# Side-chain changes in a minibinder against an SCP2 domain

The starting design is an 80-residue helical minibinder, modelled against an SCP2 domain-containing protein from Euteleostomi. Its third helix lies along a largely hydrophobic surface of target helices and strands, with helices 2 and 4 making further contacts. Structures and effects on binding are computed estimates, presumably reasonable but never measured.

Target sequence: MNLQMKIKEKNKASRPTKSNPPDGTAVTVVSASDHASANADGLQSDKIFEEISRCVHKTGDQLVSKVNAVFQWDIMDGGKIVAQWTLDLKTGSGEVYRGASRKPANTMFILSEHDFMELALGKIKPQKAFLIGKVKVKGNLLLSHKLETILKEYMKG

Starting binder sequence: SEEEEAAEEEEARNMSPEERRQFRRMLRELARIDRRRERSGNPSLSERIRLLLLEFFVIAEAGPGMKAIMRKRLREAEAQ

The two are predicted to dock like this:
């Protein structure tokens, strides 16, 4: 309930938030041009990644030390990439930016805008979406026993 | 997709003892996430986002063989 309401309010009130993408990423989205009719700045998933960015800013140096990896999401619609987002937990205190990763990604997630929003709204668990093929994963992340520690720190709320 | 599933099932049959131990640890962590999610009646937006990220990290760590075993378990549970 609250996540759905916040997504709607953010979609309505904060559409132009974070209109300053990193240099290396604007070319990927803009150069595609045939996606411009879909309003690349107006995707609902953009608002979710902006919330991820806020969470990372609050705790990123702890995440960087434990995760030490780069993740990229390719958001799909109609068989085409409509957005790319990068979570860099390898540099500094962490960073989220729109566009393909500037460093080699350790892991890439590929899923539709629709499926990403269903995950964010809690309509399907990411584990199930992965197992039934709605989320494709490329690359490998080796956290090696660190996953339990990471989960404990972020589950103590 | 069927050829991908068959390859993943082969990987499951070939998992090393070390990979099987890692898989059991991962299953314990997934169970902790599930219990936390079931107990949380009204999580904050920050909590929901943290859980979402953590689950993406878990699936990033799962190898093809682990995926095949987890998929089989899911299908068995849904057939009940």
């Amino acid at each position: 309930m609250n996540l759905q309401m916040k997504i709607k309010e953010k979609n309505k009130a904060s559409r132009p938030t974070k209109s300053n993408p990193p240099d290396g990423t604007a070319v990927t989205v803009v150069s595609a041009s045939d996606h411009a009719s879909a309003n690349a700045d107006g995707l609902q998933s953009d608002k979710i990644f902006e919330e991820i960015s806020r969470c990372v800013h609050k705790t990123g140096d702890q995440l960087v030390s434990k995760v030490n990896a780069v993740f990229q999401w390719d958001i799909m619609d109609g068989g085409k990439i409509v957005a790319q987002w990068t979570l860099d937990l390898k540099t500094g205190s962490g960073e989220v930016y729109r566009g393909a990763s500037r460093k080699p990604a350790n892991t890439m997630f590929i899923l539709s805008e629709h499926d990403f929003m269903e995950l964010a709204l809690g309509k399907i668990k990411p584990q199930k979406a992965f197992l039934i093929g709605k989320v494709k994963v490329k690359g490998n992340l080796l956290l090696s026993h660190k996953l339990e520690t990471i989960l404990k720190e972020y589950m103590k709320g | 997709s069927e050829e991908e599933e068959a390859a993943e099932e082969e990987e499951a049959r070939n998992m090393s003892p070390e990979e099987r131990r890692q898989f059991r640890r991962m299953l314990r962590e997934l169970a902790r996430i599930d219990r936390r999610r079931e107990r949380s009646g009204n999580p904050s937006l920050s909590e929901r986002i943290r859980l979402l990220l953590l689950e993406f990290f878990v699936i990033a760590e799962a190898g093809p063989g682990m995926k095949a075993i987890m998929r089989k378990r899911l299908r068995e549970a849904e057939a009940q």

On binder helix 3, Phe56 rests against target Trp73, Phe109 and Phe116, and Phe57 against target Phe71, Leu87 and Leu89. Helix 2 meets the target's C-terminal helix, while helix 4 covers target Phe130 and Leu131. Below, residues belong to the binder unless marked as the target's.

## Round 1: R48N

R48N, on helix 3, improves predicted binding. Arg48 leans on target Leu3, whereas Asn48 has no steady partner in this model. Elsewhere, Met26 reaches target Leu147 and Glu38 forms a salt bridge with target Lys125, although Arg36 loses target Met155. The benefit may therefore come from an adjustment of the wider interface. The change is carried forward.

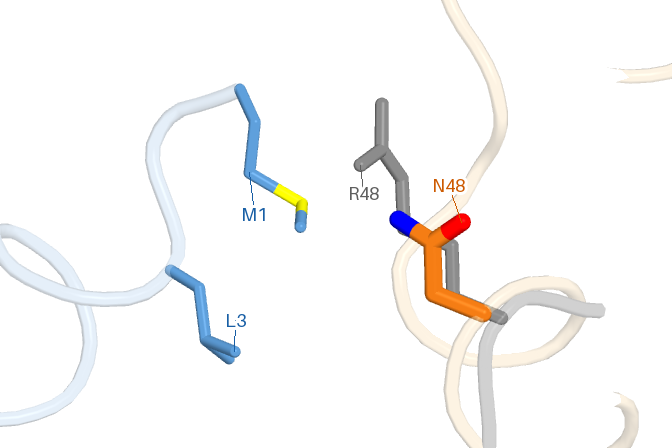
R48N beside target Met1 and Leu3, with the old side chain gray, the new one orange and target residues blue. Here and below, any dashes link polar atoms that lie close in one sampled model; some don't hold up in repeat predictions, and the text doesn't count them.

## Round 2: L51A and F56V

With L51A and F56V on helix 3, predicted binding is essentially unchanged. Position 51 only grazes the target with either side chain. Val56 keeps target Trp73 and Phe109 but loses target Phe116, suggesting that a smaller hydrophobic group can serve in this aromatic pocket. Neither change is kept.

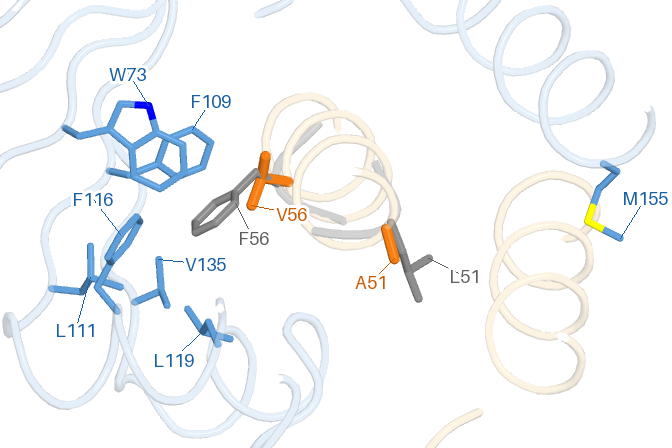
F56V and L51A with target Trp73, Phe109, Phe116 and Met155.

## Round 3: A60S and E78W

Pairing A60S on helix 3 with E78W on helix 4 greatly reduces predicted binding. Ser60 stays against target Thr107 and Phe109 and adds a backbone hydrogen bond with target Leu141. Trp78 gives up the salt bridge to target Lys128 and finds no lasting replacement. Either a hydroxyl in hydrophobic surroundings or the lost charge pair could be responsible.

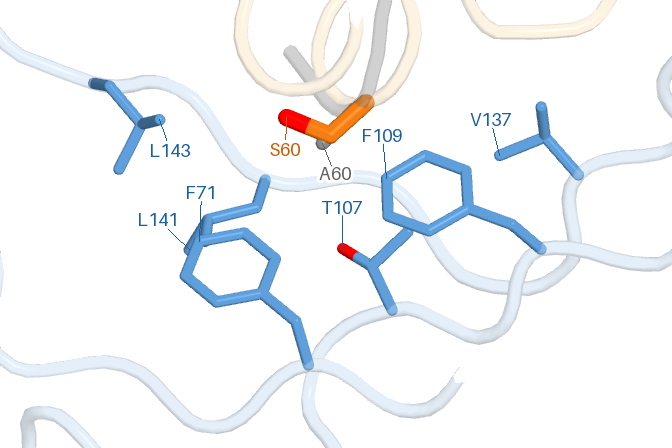
A60S among target Thr107, Phe109 and Leu141.

## Round 4: F56Q

The F56Q variant underperforms the best design so far in silico. Where phenylalanine touches target Trp73, Phe109 and Phe116, glutamine retains only target Phe109. A polar amide is probably a poor match for these aromatic rings, which offer little to replace its hydrogen bonds with water.

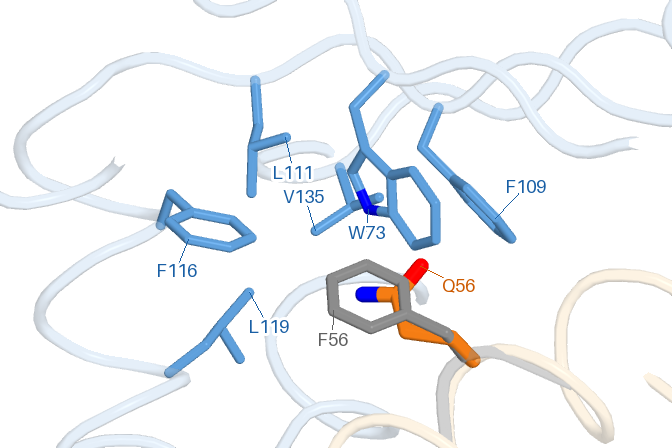
F56Q with target Trp73, Phe109 and Phe116.

## Round 5: L27W and E47A

Together, L27W on helix 2 and E47A on helix 3 sharply reduce predicted binding. Trp27 turns a glancing contact with target Gln127 into a fuller one, while Glu55 loses its hydrogen bond to that residue. Position 47 trades a faint contact with target Met155 for a backbone hydrogen bond to target Tyr154. The lost Glu55 bond may matter, but neither change is isolated.

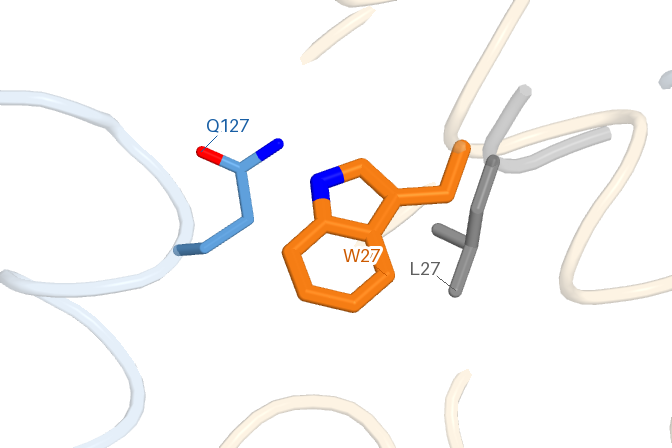
L27W next to target Gln127.

## Round 6: L54P and M70Y

The design carrying L54P and M70Y underperforms by a wide margin in silico. Pro54 keeps the leucine's partners, target Leu151, Tyr154 and Met155, but proline lacks a backbone amide hydrogen and may distort helix 3. On helix 4, Tyr70 holds target Leu131 but loses the methionine's contacts with target Gln127 and Phe130. Both changes could contribute.

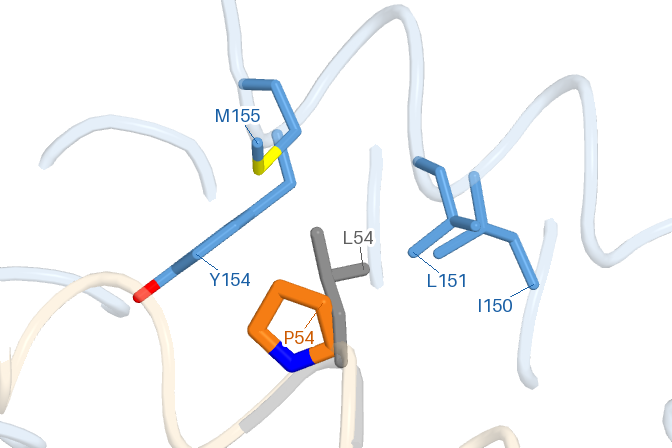
L54P with target Leu151, Tyr154 and Met155.

## Round 7: R71E

R71E, a charge reversal on helix 4, strongly reduces predicted binding. Both side chains rest on target Leu131, although nearby Leu74 loses its hold on that residue. These modest contact differences do not explain so large an effect.

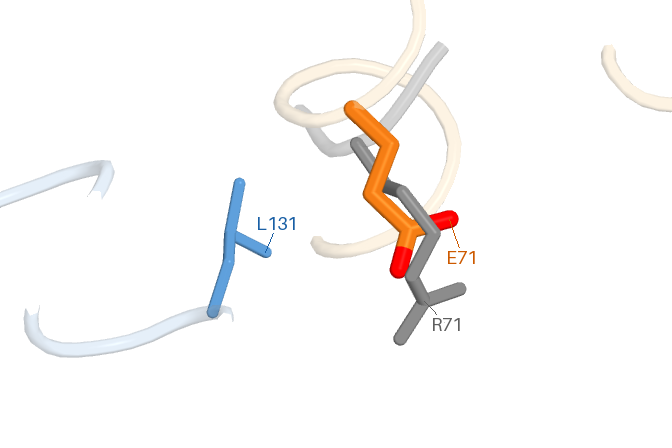
R71E beside target Leu131.

## Round 8: A60T

With A60T, predicted binding is reduced. Threonine keeps target Thr107 and Phe109 and also reaches target Phe71, while Ile59 swaps target Pro126 for target Phe109. The added contact brings no net benefit, perhaps because this site against the target's strands accommodates extra bulk or a hydroxyl poorly.

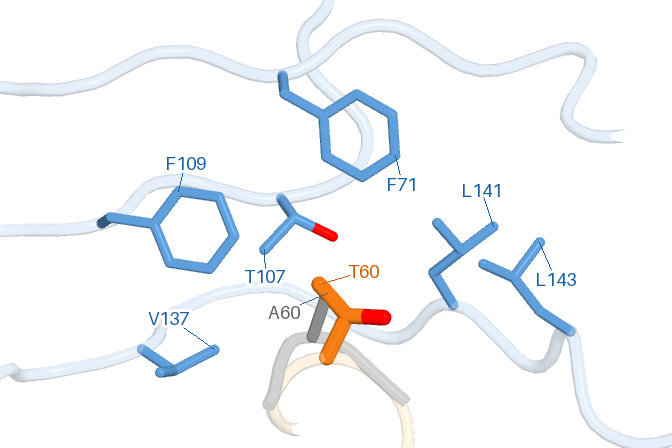
A60T among target Phe71, Thr107 and Phe109.

## Round 9: L27A and E47A

Combining L27A and E47A greatly reduces predicted binding. The original side chains only brush target Gln127 and Met155, respectively, and neither alanine makes a steady contact. Glu55 again loses its bond to target Gln127. E47A is shared with round 5, but so is the removal of Leu27, leaving the cause unresolved.

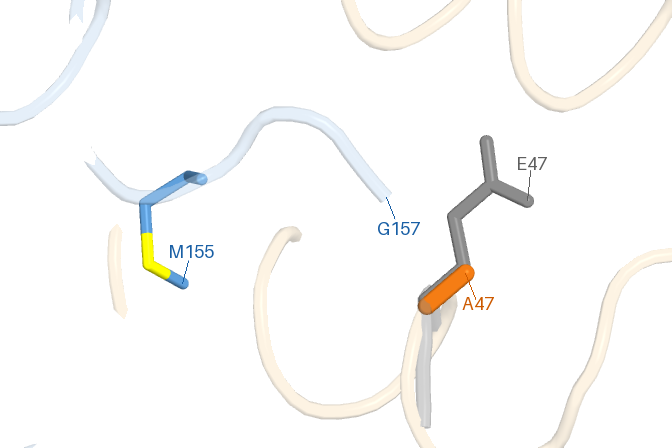
E47A near target Met155 and Gly157.

## Round 10: R50M and E61Q

With R50M and E61Q on helix 3, the binder outperforms the best design so far in silico. Met50 keeps target Tyr154 and adds target Leu63. Gln61 preserves the hydrogen bond to the backbone of target Ser144, stays against target Leu143 and Leu147, and gains target Leu141. Neutral side chains plausibly suit these leucine-rich surroundings better than charged ones, though the credit cannot be divided. Both changes are carried forward with R48N.

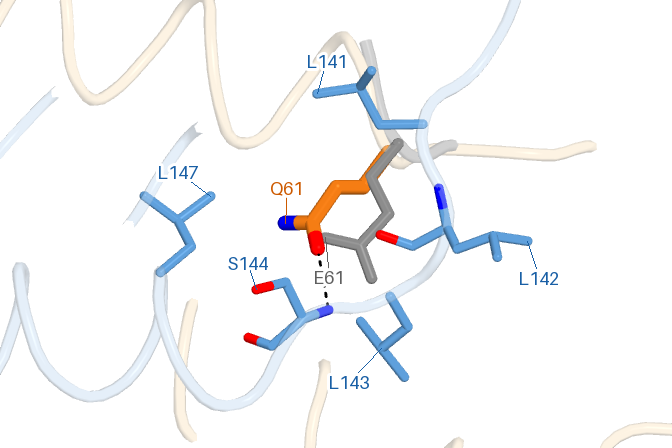
E61Q with target Leu141, Leu143, Ser144 and Leu147.

## Round 11: L27H and R36E

L27H and R36E, both on helix 2, reduce predicted binding. His27, like leucine, hardly meets target Gln127. In the best design so far, Arg36 donates hydrogen bonds to the backbone of target Tyr154 and Met155. Glutamate still touches target Met155 but cannot donate these bonds, which may account for part of the decline.

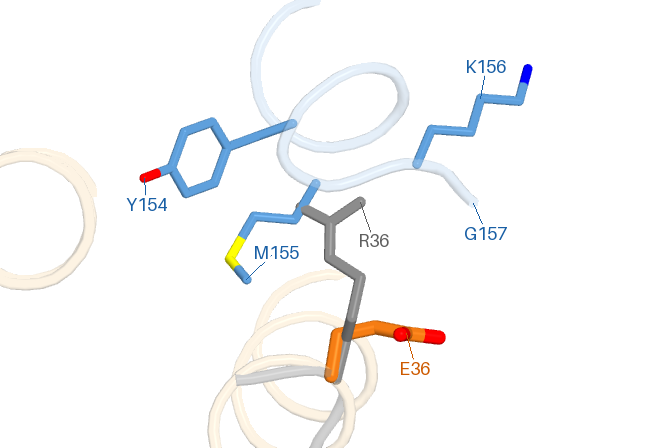
R36E beside target Tyr154 and Met155.

## Round 12: R37K and I59M

The combination of R37K on helix 2 and I59M on helix 3 underperforms in silico. Arg37 sits near the like charges of target Lys6 and Lys125, whereas Lys37 just grazes target Pro126. Met59 keeps target Phe130 but exchanges target Pro126 for target Gln127 and Leu131. The binder shifts and Arg25 loses its salt bridge to target Glu148, possibly outweighing any relief of repulsion.

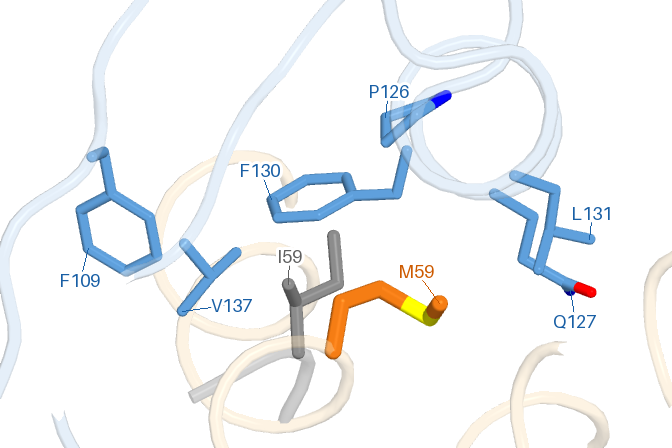
I59M with target Pro126, Gln127, Phe130 and Leu131.

## Round 13: R25G and L27F

After R25G and L27F, predicted binding is reduced. Gly25 cannot make the arginine's salt bridge with target Glu148, although Arg28 takes up that pairing. Phe27 remains in marginal contact with target Gln127. Glycine may also loosen helix 2, where Met26 loses target Glu148 and Leu151, but a cost from Phe27 cannot be excluded.

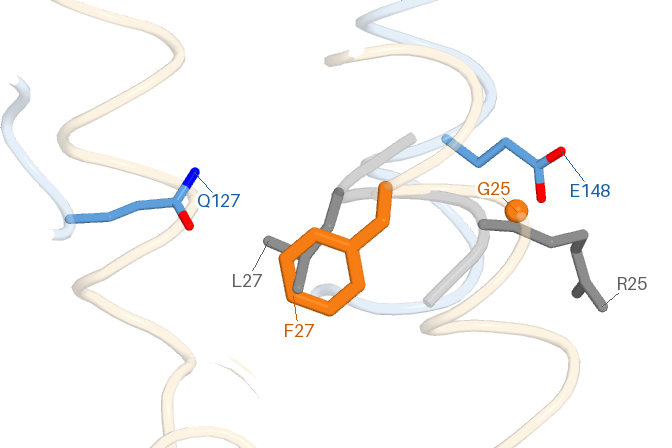
R25G and L27F with target Gln127 and Glu148.

## Round 14: A60G

A60G leaves predicted binding about the same. Ala60 nestles against target Thr107, Phe109 and Leu141, which glycine only skims, while neighbouring Gln61 gains target Leu142. Compared with threonine, this suggests that the site tolerates losing bulk better than gaining it. Alanine is retained.

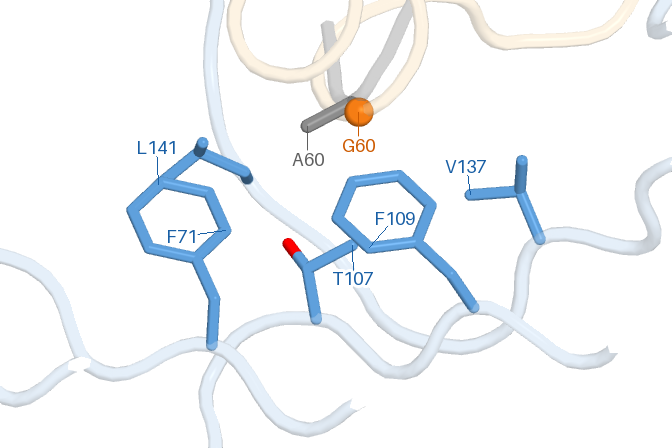
A60G among target Thr107, Phe109, Val137 and Leu141.

## Round 15: R36F

R36F brings a large reduction in predicted binding. The ring lies against target Met155 and Gly157 but cannot replace the arginine's hydrogen bonds to the target backbone. The binder also moves, separating Gln22 from target Leu143 and His145. Together with round 11, this suggests that a hydrogen-bond donor suits the end of this target helix.

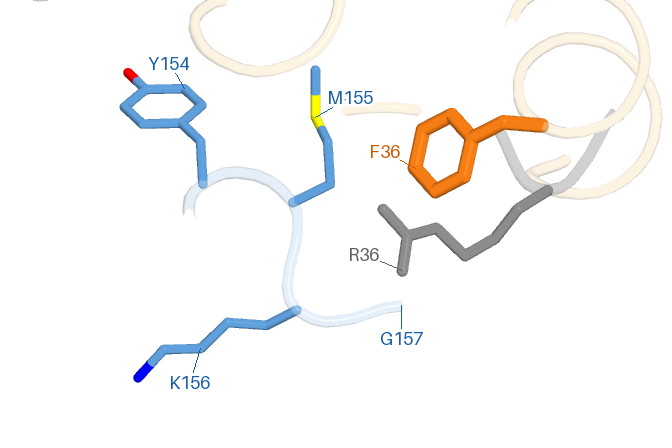
R36F with target Tyr154, Met155 and Gly157.

## Round 16: F23V and F56N

The variant with F23V and F56N underperforms in silico. On helix 2, Val23 loses the phenylalanine's contact with target Leu143. Asn56 keeps target Phe109 but not target Trp73 or Phe116, and the binder changes position. The result echoes the polar replacement in round 4, although F23V may share responsibility.

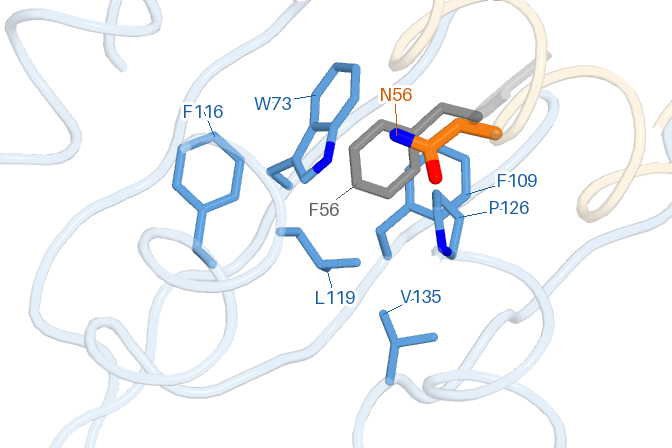
F56N with target Trp73, Phe109 and Phe116.

## The final design

The best design overall comes from round 10 and carries R48N, R50M and E61Q. Its predicted binding is greatly improved over the start, and its interface is modelled with confidence.

Final binder sequence: SEEEEAAEEEEARNMSPEERRQFRRMLRELARIDRRRERSGNPSLSENIMLLLLEFFVIAQAGPGMKAIMRKRLREAEAQ

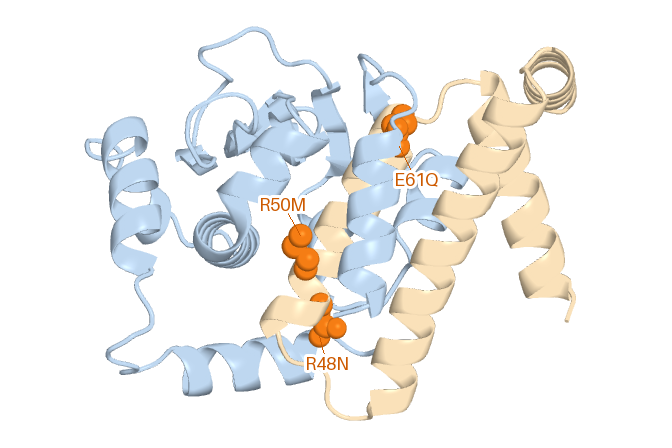
The whole final complex, with the target pale blue, the binder pale orange and the side chains changed by R48N, R50M and E61Q as orange spheres.

## What this target wants from a binder

The predictions favor a largely hydrophobic helix 3, with Ile49, Leu52, Leu54, Phe56, Phe57 and Ile59 carrying much of the modelled interface. They favor a nonpolar side chain at binder position 56, a very small one at 60, and asparagine over arginine at 48. Uncharged Met50 and Gln61 are preferred as a pair.

Around this core, the favored design keeps polar links from Arg36 to the target backbone, Glu55 to target Gln127, Arg25 to target Glu148 and Glu78 to target Lys128, though of these only Arg36 is changed on its own. The predictions argue against amides at 56, threonine at 60, phenylalanine at 36 and glutamate at 71. Less directly, paired changes caution against proline within helix 3 and against replacing Leu27 and Glu47 together, even though both make little contact with the target.